A leucine, greasy and set in a loop just past a pair of aspartates, was the most distinctive residue of this site. Around it lay a glycine-rich turn, a further aspartate and a helix bearing methionines. The target was a nucleoside 2-deoxyribosyltransferase domain-containing protein from Purpureocillium, and the binder was a three-helix miniprotein of 65 residues. Nothing here was measured: the structures and effects on binding are a prediction model's guesses, presumably sensible ones.

Target sequence: MAATHQGAAAVYLAPQRPPANSSRPYIFLAGTTTQATRTPGDDDWRQRLIATTLRRHPVTVLNPHRADWDATWREDYADARWAEQVEWELDMQERADLVVVYLGPATDAPVSLLELGLAAGGGKRVVVCADGAYRKRGNVEAVCRRYDDGLVVLVATEGELGVAVEAAVEEMMRMVT

Starting binder: SEQQRKLLKTAELVYRRVENKGIEGEIVEEFREVVEYVRDNPETTSPETYELLKKYIFLGKRLLQ

This is the structural model for those sequences.
């Protein structure tokens, strides 16, 4: 399935894969996954970020949302559907120029914390939004302070997230051109 | 600054990965030169050179993809 264009941004949903080479910055949207709740709250943060910020820029957005996700899948390599999703997520995180991590107040988000650790420890550019009420915000802050090389940014609100993501995108756009 | 020291560590990490994959080219040579300069001149490296280091980190990561 081809990308869904939202303004200047090209959005790829799992398991769709973007072209191998592009001058466009690649932005992975890690973070709170609330597909099981299907509420407009925290699970809409990706759409809000795209609508308010990313659509203005010629970027490639890597969104792990998958409409056919099924809670009955085995969550290990014995299930090829789960394996496809996890391998896509790992590949796209490695491909990304920027990893965005959103940690809302209503979830533990254990996989998102793994993704944060891989990205920050691996020298990626990262923007993390951890809500002031997020239960493990203190641990997130500790990691971000440890890896604060100027490419890892921690913010507290979605408004701040949009500002930080746009600044990172603009900086990366200057580097590709 | 401490942030600048950590940026150099990030650059060294990325450069070592590029080197370990055997990737060659003008960008790789330029990246190495900037890394070595900053490493050897930590107290005198200009802010402009740290911005250049950020650029080569970005380019180096693209080479690894």
């Amino acid at each position: 399935m081809a990308a869904t264009h939202q303004g200047a941004a090209a959005v790829y949903l799992a398991p769709q894969r973007p072209p191998a080479n592009s001058s466009r910055p690649y932005i992975f949207l890690a973070g709170t996954t609330t597909q099981a709740t299907r509420t407009p709250g925290d699970d809409d943060w990706r759409q809000r970020l795209i609508a308010t910020t990313l659509r203005r820029h010629p970027v490639t957005v890597l969104n792990p949302h998958r409409a056919d996700w099924d809670a009955t899948w085995r969550e290990d390599y014995a299930d090829a559907r789960w394996a496809e999703q996890v391998e896509w997520e790992l590949d796209m995180q490695e491909r990304a120029d920027l990893v965005v991590v959103y940690l809302g107040p209503a979830t533990d988000a254990p996989v998102s914390l793994l993704e944060l650790g891989l990205a920050a420890g691996g020298g990626k550019r990262v923007v993390v939004c951890a809500d002031g009420a997020y239960r493990k915000r203190g641990n997130v802050e500790a990691v971000c302070r440890r890896y604060d090389d100027g490419l890892v940014v921690l913010v507290a609100t979605e408004g701040e997230l949009g500002v930080a993501v746009e600044a990172a995108v603009e900086e990366m756009m200057r580097m590709v051109t | 600054s401490e942030q600048q020291r950590k940026l150099l560590k990030t650059a060294e990490l990325v450069y070592r990965r590029v080197e370990n994959k055997g990737i060659e080219g003008e960008i790789v040579e330029e990246f190495r030169e900037v890394v070595e300069y900053v490493r050897d001149n930590p107290e005198t490296t200009s802010p402009e050179t740290y911005e250049l280091l950020k650029k080569y980190i970005f380019l180096g990561k693209r080479l690894l993809q």

The binder met the target with its first and third helices. Each mutant carried edits to the binder and was compared with the running best, initially this starting design.

## Gln3Asn + Arg62Val

Binder Gln3 hydrogen-bonded to target Asp148, while binder Arg62 formed a salt bridge with target Asp97 and bonded to the backbone of Ser22 and Arg24. The mutant scored far below the start, and could not be placed reliably on the target. Valine cannot make arginine's polar links, a likely cause, though shortening residue 3 may also have hurt.

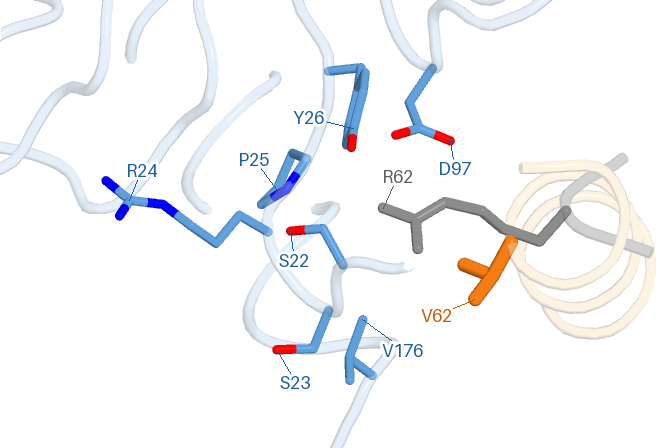
Arg62Val, with the old side chain in gray, the new one in orange, and target residues including Ser22, Arg24 and Asp97 in blue. The close-ups each come from a single predicted structure, whose polar contacts are dashed; the discussion ignores those that don't recur across predictions.

## Ile57Tyr + Gln65Glu

Ile57 rested against the target's loop leucine, Leu151, and the binder's last residue, Gln65, hydrogen-bonded to the backbone of target Arg95. The predicted effect was strongly negative, with no dependable binding arrangement. Tyrosine may have crowded the leucine, or glutamate may have been repelled by target Asp97.

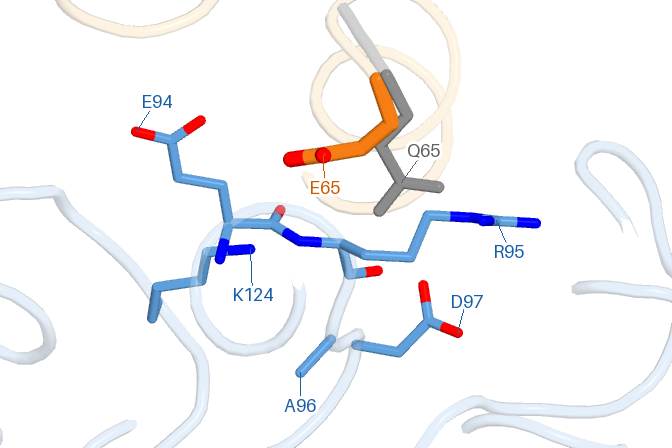
Gln65Glu, overlaid on the earlier design's pose, near target Glu94, Arg95 and Asp97.

## Phe58Tyr + Gln65Leu

Phe58, in the binder's third helix, nestled among target Asp97, Met172, Met175 and Val176, while Gln65 held target Arg95. These edits were expected to reduce affinity. Tyrosine kept the same neighbors, but leucine lost the hydrogen bond to Arg95, and binder Ile57 and Arg62 also shed contacts. The missing polar links offered a plausible explanation.

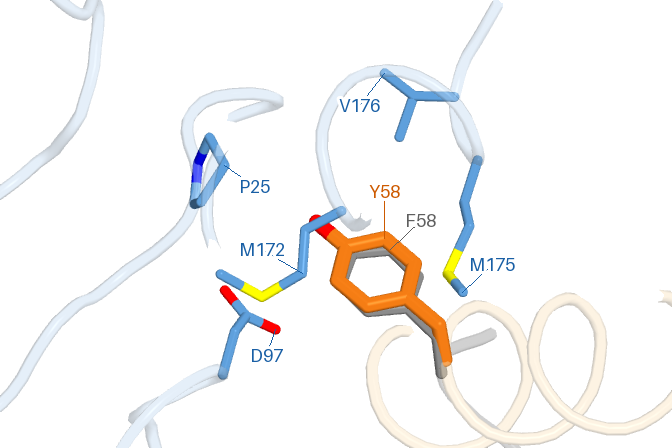
Phe58Tyr among target Asp97, Met172, Met175 and Val176.

## Glu51Arg + Arg62Lys

Binder Glu51 sat near the like-charged target Glu171, and Arg62 paired with target Asp97. The mutant scored about level with the start, which stayed the running best. Lys62 preserved the salt bridge and backbone bonds, suggesting that either positive side chain could serve. Arg51 removed the repulsion but found no lasting partner.

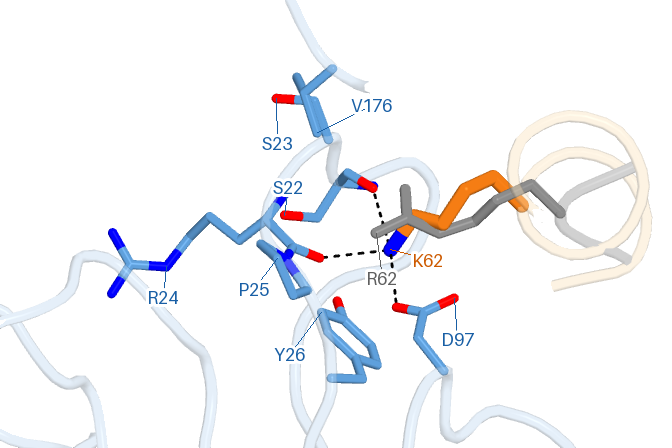
Arg62Lys beside target Ser22, Ser23, Arg24 and Asp97.

## Thr10Ile + Leu59Ile

On the first helix, Thr10 touched target Gly123 and hydrogen-bonded to Asp149; on the third, Leu59 only grazed target Met175. A large drop in affinity was predicted, and the binder's position became uncertain. Isoleucine lacks threonine's hydroxyl, so it may have left the aspartate facing a greasy surface.

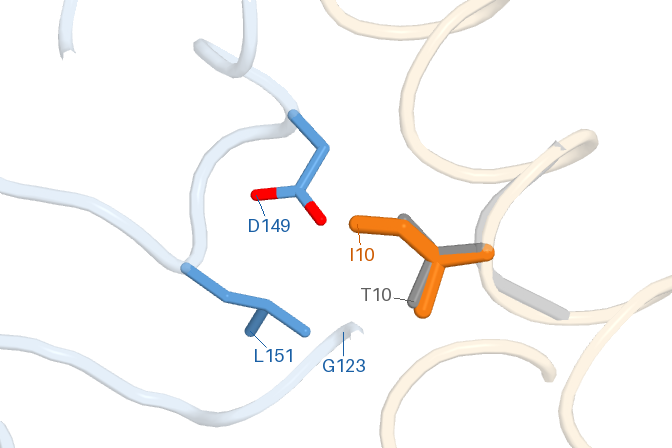
Thr10Ile, overlaid on the earlier design's pose, with target Gly123, Asp149 and Leu151.

## Leu13Phe + Lys61Ser

Both binder residues faced the target's glycine turn: Leu13 lay against Gly122, and Lys61 bonded to the backbone of Gly123. This mutant scored far above the start and became the running best.

Phe13 still covered Gly122, whereas Ser61 made no persistent contact, and binder Gln65 gained a hydrogen bond to target Asp97. A flat ring can suit the exposed backbone of glycine, but removing the long lysine might equally have let the helix settle. Neither edit was tested alone.

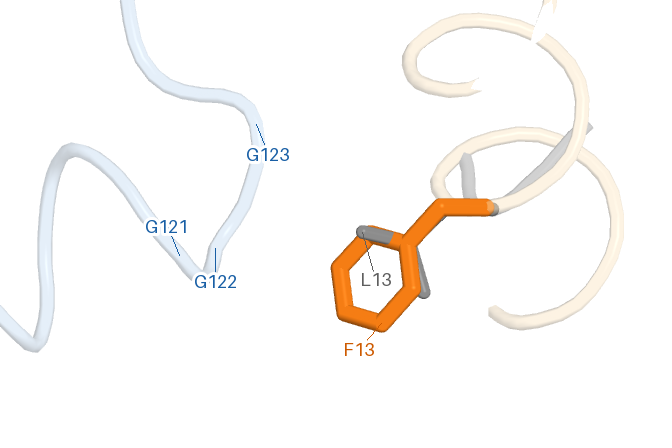
Leu13Phe next to target Gly121, Gly122 and Gly123.

## Leu7Lys + Phe58Ala

Leu7 leaned on target Leu151, and Phe58 covered the patch around target Met172 and Met175. The predicted effect was severely negative. No trustworthy complex emerged, probably because both helices gave up hydrophobic packing, one by taking on a charge and the other by losing a ring.

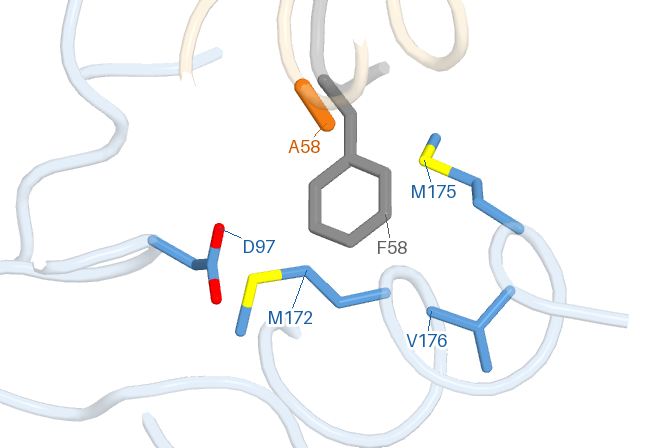
Phe58Ala, overlaid on the earlier design's pose, facing target Asp97, Met172, Met175 and Val176.

## Phe13Asn + Arg17Lys

Phe13 lay over target Gly122, which binder Arg17 merely brushed. Predicted affinity hardly moved, and the running best stood. Neither new side chain engaged the target consistently. The ring thus seemed dispensable, hinting that Lys61Ser had mattered in the earlier gain.

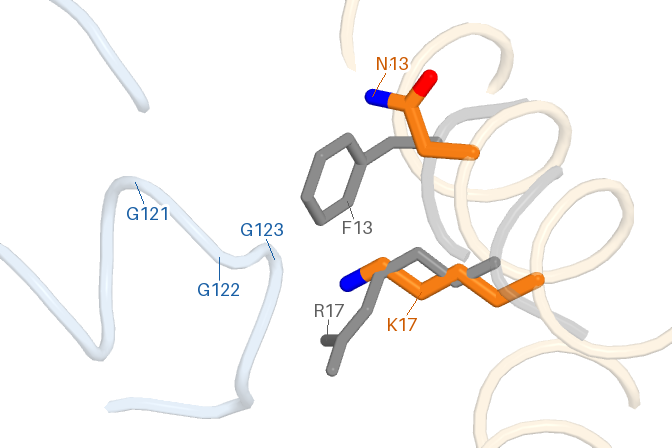
Phe13Asn + Arg17Lys by target Gly121, Gly122 and Gly123.

## Leu7Val + Glu51Asp

These edits shortened Leu7, which touched target Leu151, and Glu51, which sat near target Glu171. The mutant scored far below the running best. Val7 no longer reached Leu151, and binder Lys54 lost both its contact with that leucine and its salt bridge to Glu171. Valine, being shorter and less comfortable in helices, was the likelier culprit.

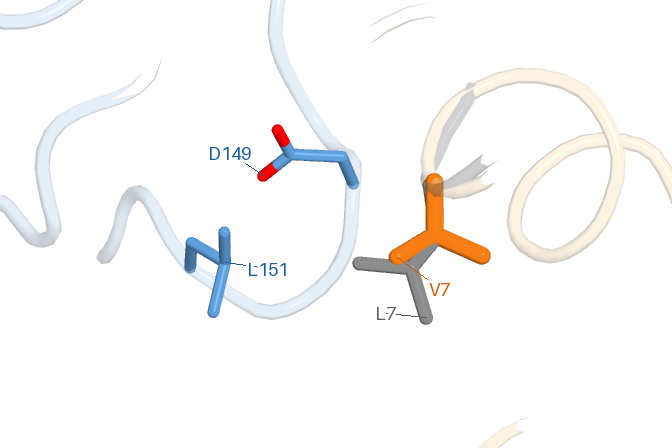
Leu7Val opposite target Asp149 and Leu151.

## Thr10Arg + Gln65Arg

Thr10 hydrogen-bonded to target Asp149, and Gln65 to target Asp97 and the Arg95 backbone. The predicted effect was roughly neutral, so neither edit was kept. Arg10 formed a salt bridge with Asp149 and bonded to the target backbone at Gly123 and Lys124, while Arg65 paired with Asp97. Contacts lost by binder Gln3 and Lys6 may have offset these additions.

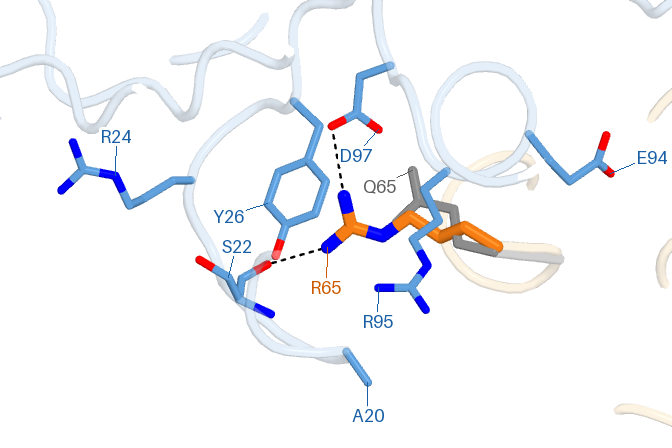
Gln65Arg amid target Ser22, Tyr26, Arg95 and Asp97.

## Glu51Val + Leu59Asp

Glu51 faced target Glu171, and Leu59 made only glancing contact with target Met175. The pair was expected to reduce affinity sharply, and left the binder without a convincing placement. The old contacts did little to explain this. Aspartate at position 59 may have destabilized the binder's own helix.

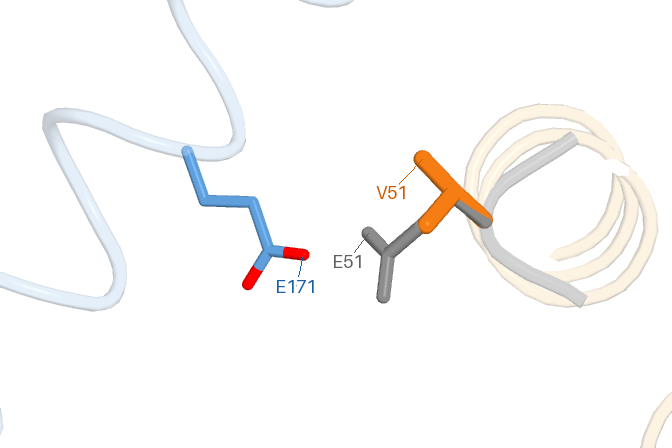
Glu51Val, overlaid on the earlier design's pose, near target Glu171.

## Gln4Gly + Thr10Arg

Binder Gln4 had no regular partner on the target, while Thr10 sat between target Gly123 and Asp149. The mutant scored on a par with the running best and was set aside. Arg10 again linked Asp149 to the target backbone and touched Leu151. Glycine's cost to helix stability could have masked a benefit, or the extra contacts may have been worth little.

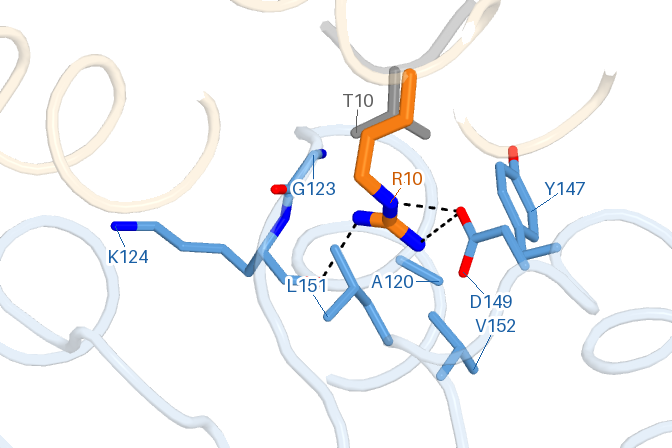
Thr10Arg with target Gly123, Lys124, Asp149 and Leu151.

## Lys54Ser + Phe58Tyr

Lys54 lay along target Leu151 and formed a salt bridge with Glu171, while Phe58 occupied the target's methionine patch. Here the predicted effect was large and negative. Tyr58 retained the ring's contacts, but Ser54 only skimmed target Met175, which pointed to the loss of lysine's reach and charge.

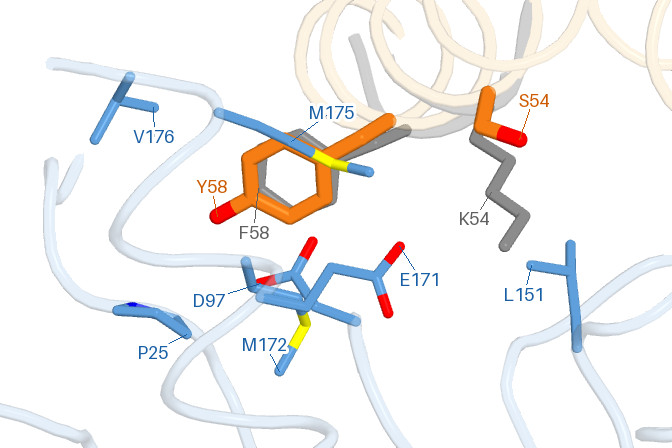
Lys54Ser + Phe58Tyr against target Leu151, Glu171, Met172 and Met175.

## Phe13Asn + Lys54Phe

Phe13 contacted target Gly122, and Lys54 spanned target Leu151 and Glu171. The mutant scored far below the running best, with no well-defined docking. Since Asn13 had been tolerated before, suspicion fell on position 54, where hydrophobic bulk apparently could not replace a flexible, charged chain.

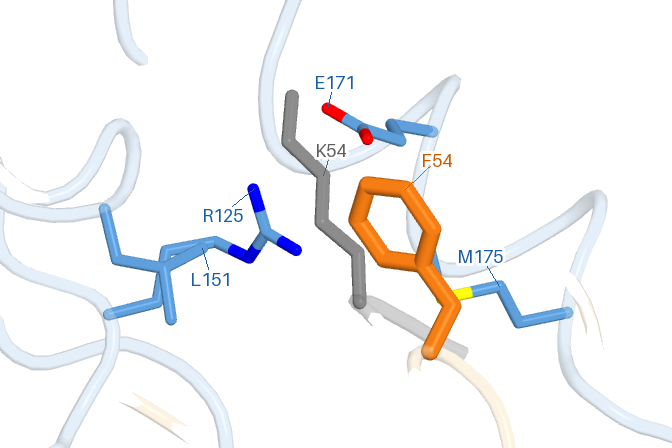
Lys54Phe near target Arg125, Leu151, Glu171 and Met175.

## Thr10Arg + Val14Ile

Thr10 bonded to target Asp149, and Val14, a helical turn away, just reached target Gly123. Together these edits were expected to enhance affinity, and both joined the running best.

Arg10 made its familiar salt bridge and backbone bonds, while Ile14 lightly touched target Gly122 and Gly123. Because Arg10 had brought no net gain with other partners, the larger isoleucine may have supported it or firmed up the helix. The contacts alone did not explain the difference.

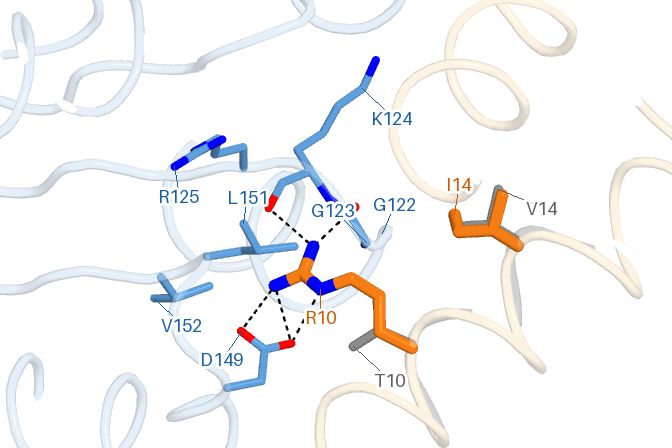
Thr10Arg + Val14Ile alongside target Gly122, Gly123, Lys124, Asp149 and Leu151.

## Val35Ile + Phe58Tyr

Val35, on the binder's second helix, had no sustained target contact, while Phe58 pressed against the target's methionine patch. Affinity was predicted to stay about the same, and the running best was retained. Ile35 remained off the interface and Tyr58 kept the same partners, so the patch seemed to have room for a hydroxyl without rewarding it.

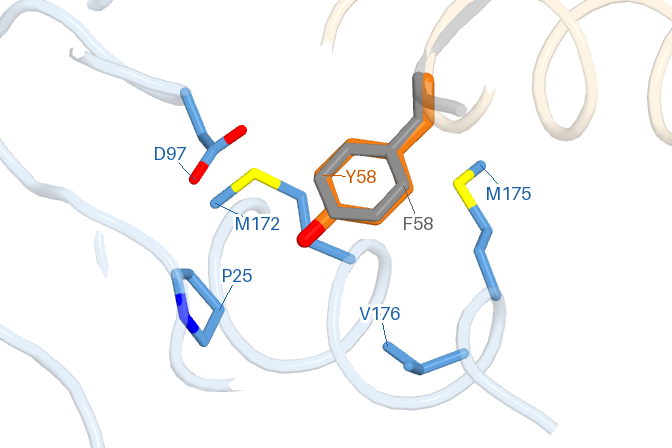
Phe58Tyr surrounded by target Pro25, Asp97, Met172, Met175 and Val176.

## Lys54His + Arg62Gln

Lys54 and Arg62 formed salt bridges with target Glu171 and Asp97, respectively. The predicted effect was heavily negative, and no reliable binding mode was found. Glutamine is neutral and histidine mostly so, which probably deprived the third helix of its electrostatic anchors.

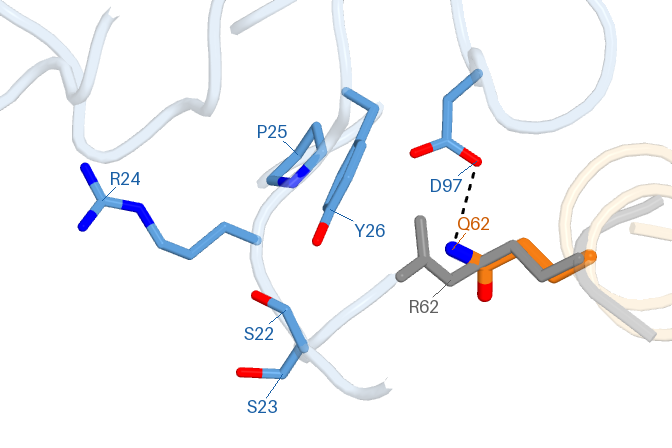
Arg62Gln close to target Ser22, Arg24 and Asp97.

## Glu19Lys + Phe58Tyr

Glu19, on the binder's first helix, did not regularly touch the target, and Phe58 sat against target Asp97, Met172, Met175 and Val176. The mutant scored about even with the running best and was not adopted. Lys19 found no partner and Tyr58 packed as before, suggesting that the earlier losses with tyrosine owed more to its companion edits.

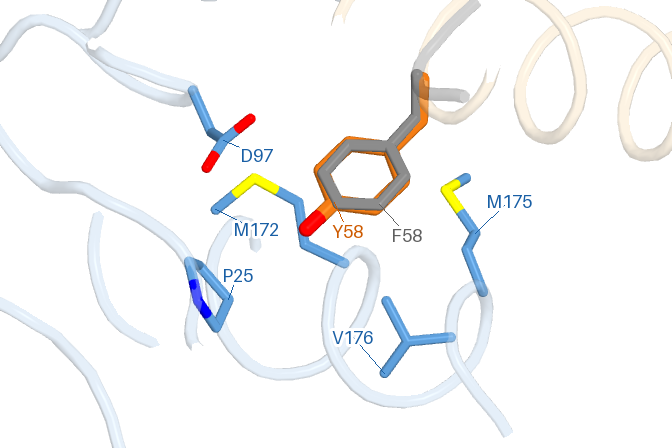
Phe58Tyr facing target Asp97, Met172, Met175 and Val176.

## What this target wants

The best design overall carried Thr10Arg + Leu13Phe + Val14Ile + Lys61Ser. It scored far above the start, and its interface was predicted with confidence.

Final binder: SEQQRKLLKRAEFIYRRVENKGIEGEIVEEFREVVEYVRDNPETTSPETYELLKKYIFLGSRLLQ

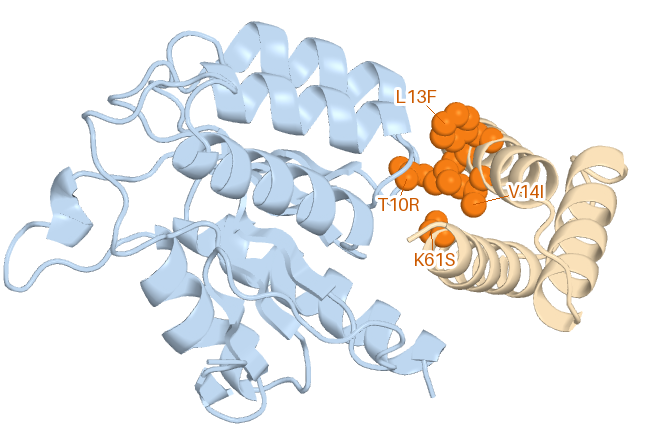
The final complex, with the target in pale blue, the binder in pale orange and the side chains that differ from the start as orange spheres.

The predictions favored hydrophobic packing flanked by positive charges, though paired edits left each position's share an inference. For packing, they preferred leucine at binder position 7 against target Leu151, and an aromatic ring, phenylalanine or tyrosine, at 58 against target Met172, Met175 and Val176. For charge, they preferred lysine at 54 for target Glu171, and arginine or lysine at 62 for target Asp97.

Near the target's glycine turn, the favored combination was arginine at binder position 10, reaching target Asp149 and the backbone, with isoleucine at 14 and a small serine at 61. Position 13 appeared more forgiving, and position 65 fared best with a hydrogen-bond donor such as glutamine or arginine.

The predictions argued against shortening or charging binder Leu7, removing the ring at 58, and neutralizing 54 or 62. More tentatively, they disfavored a purely hydrophobic residue at 10 and an acid at 59 or 65.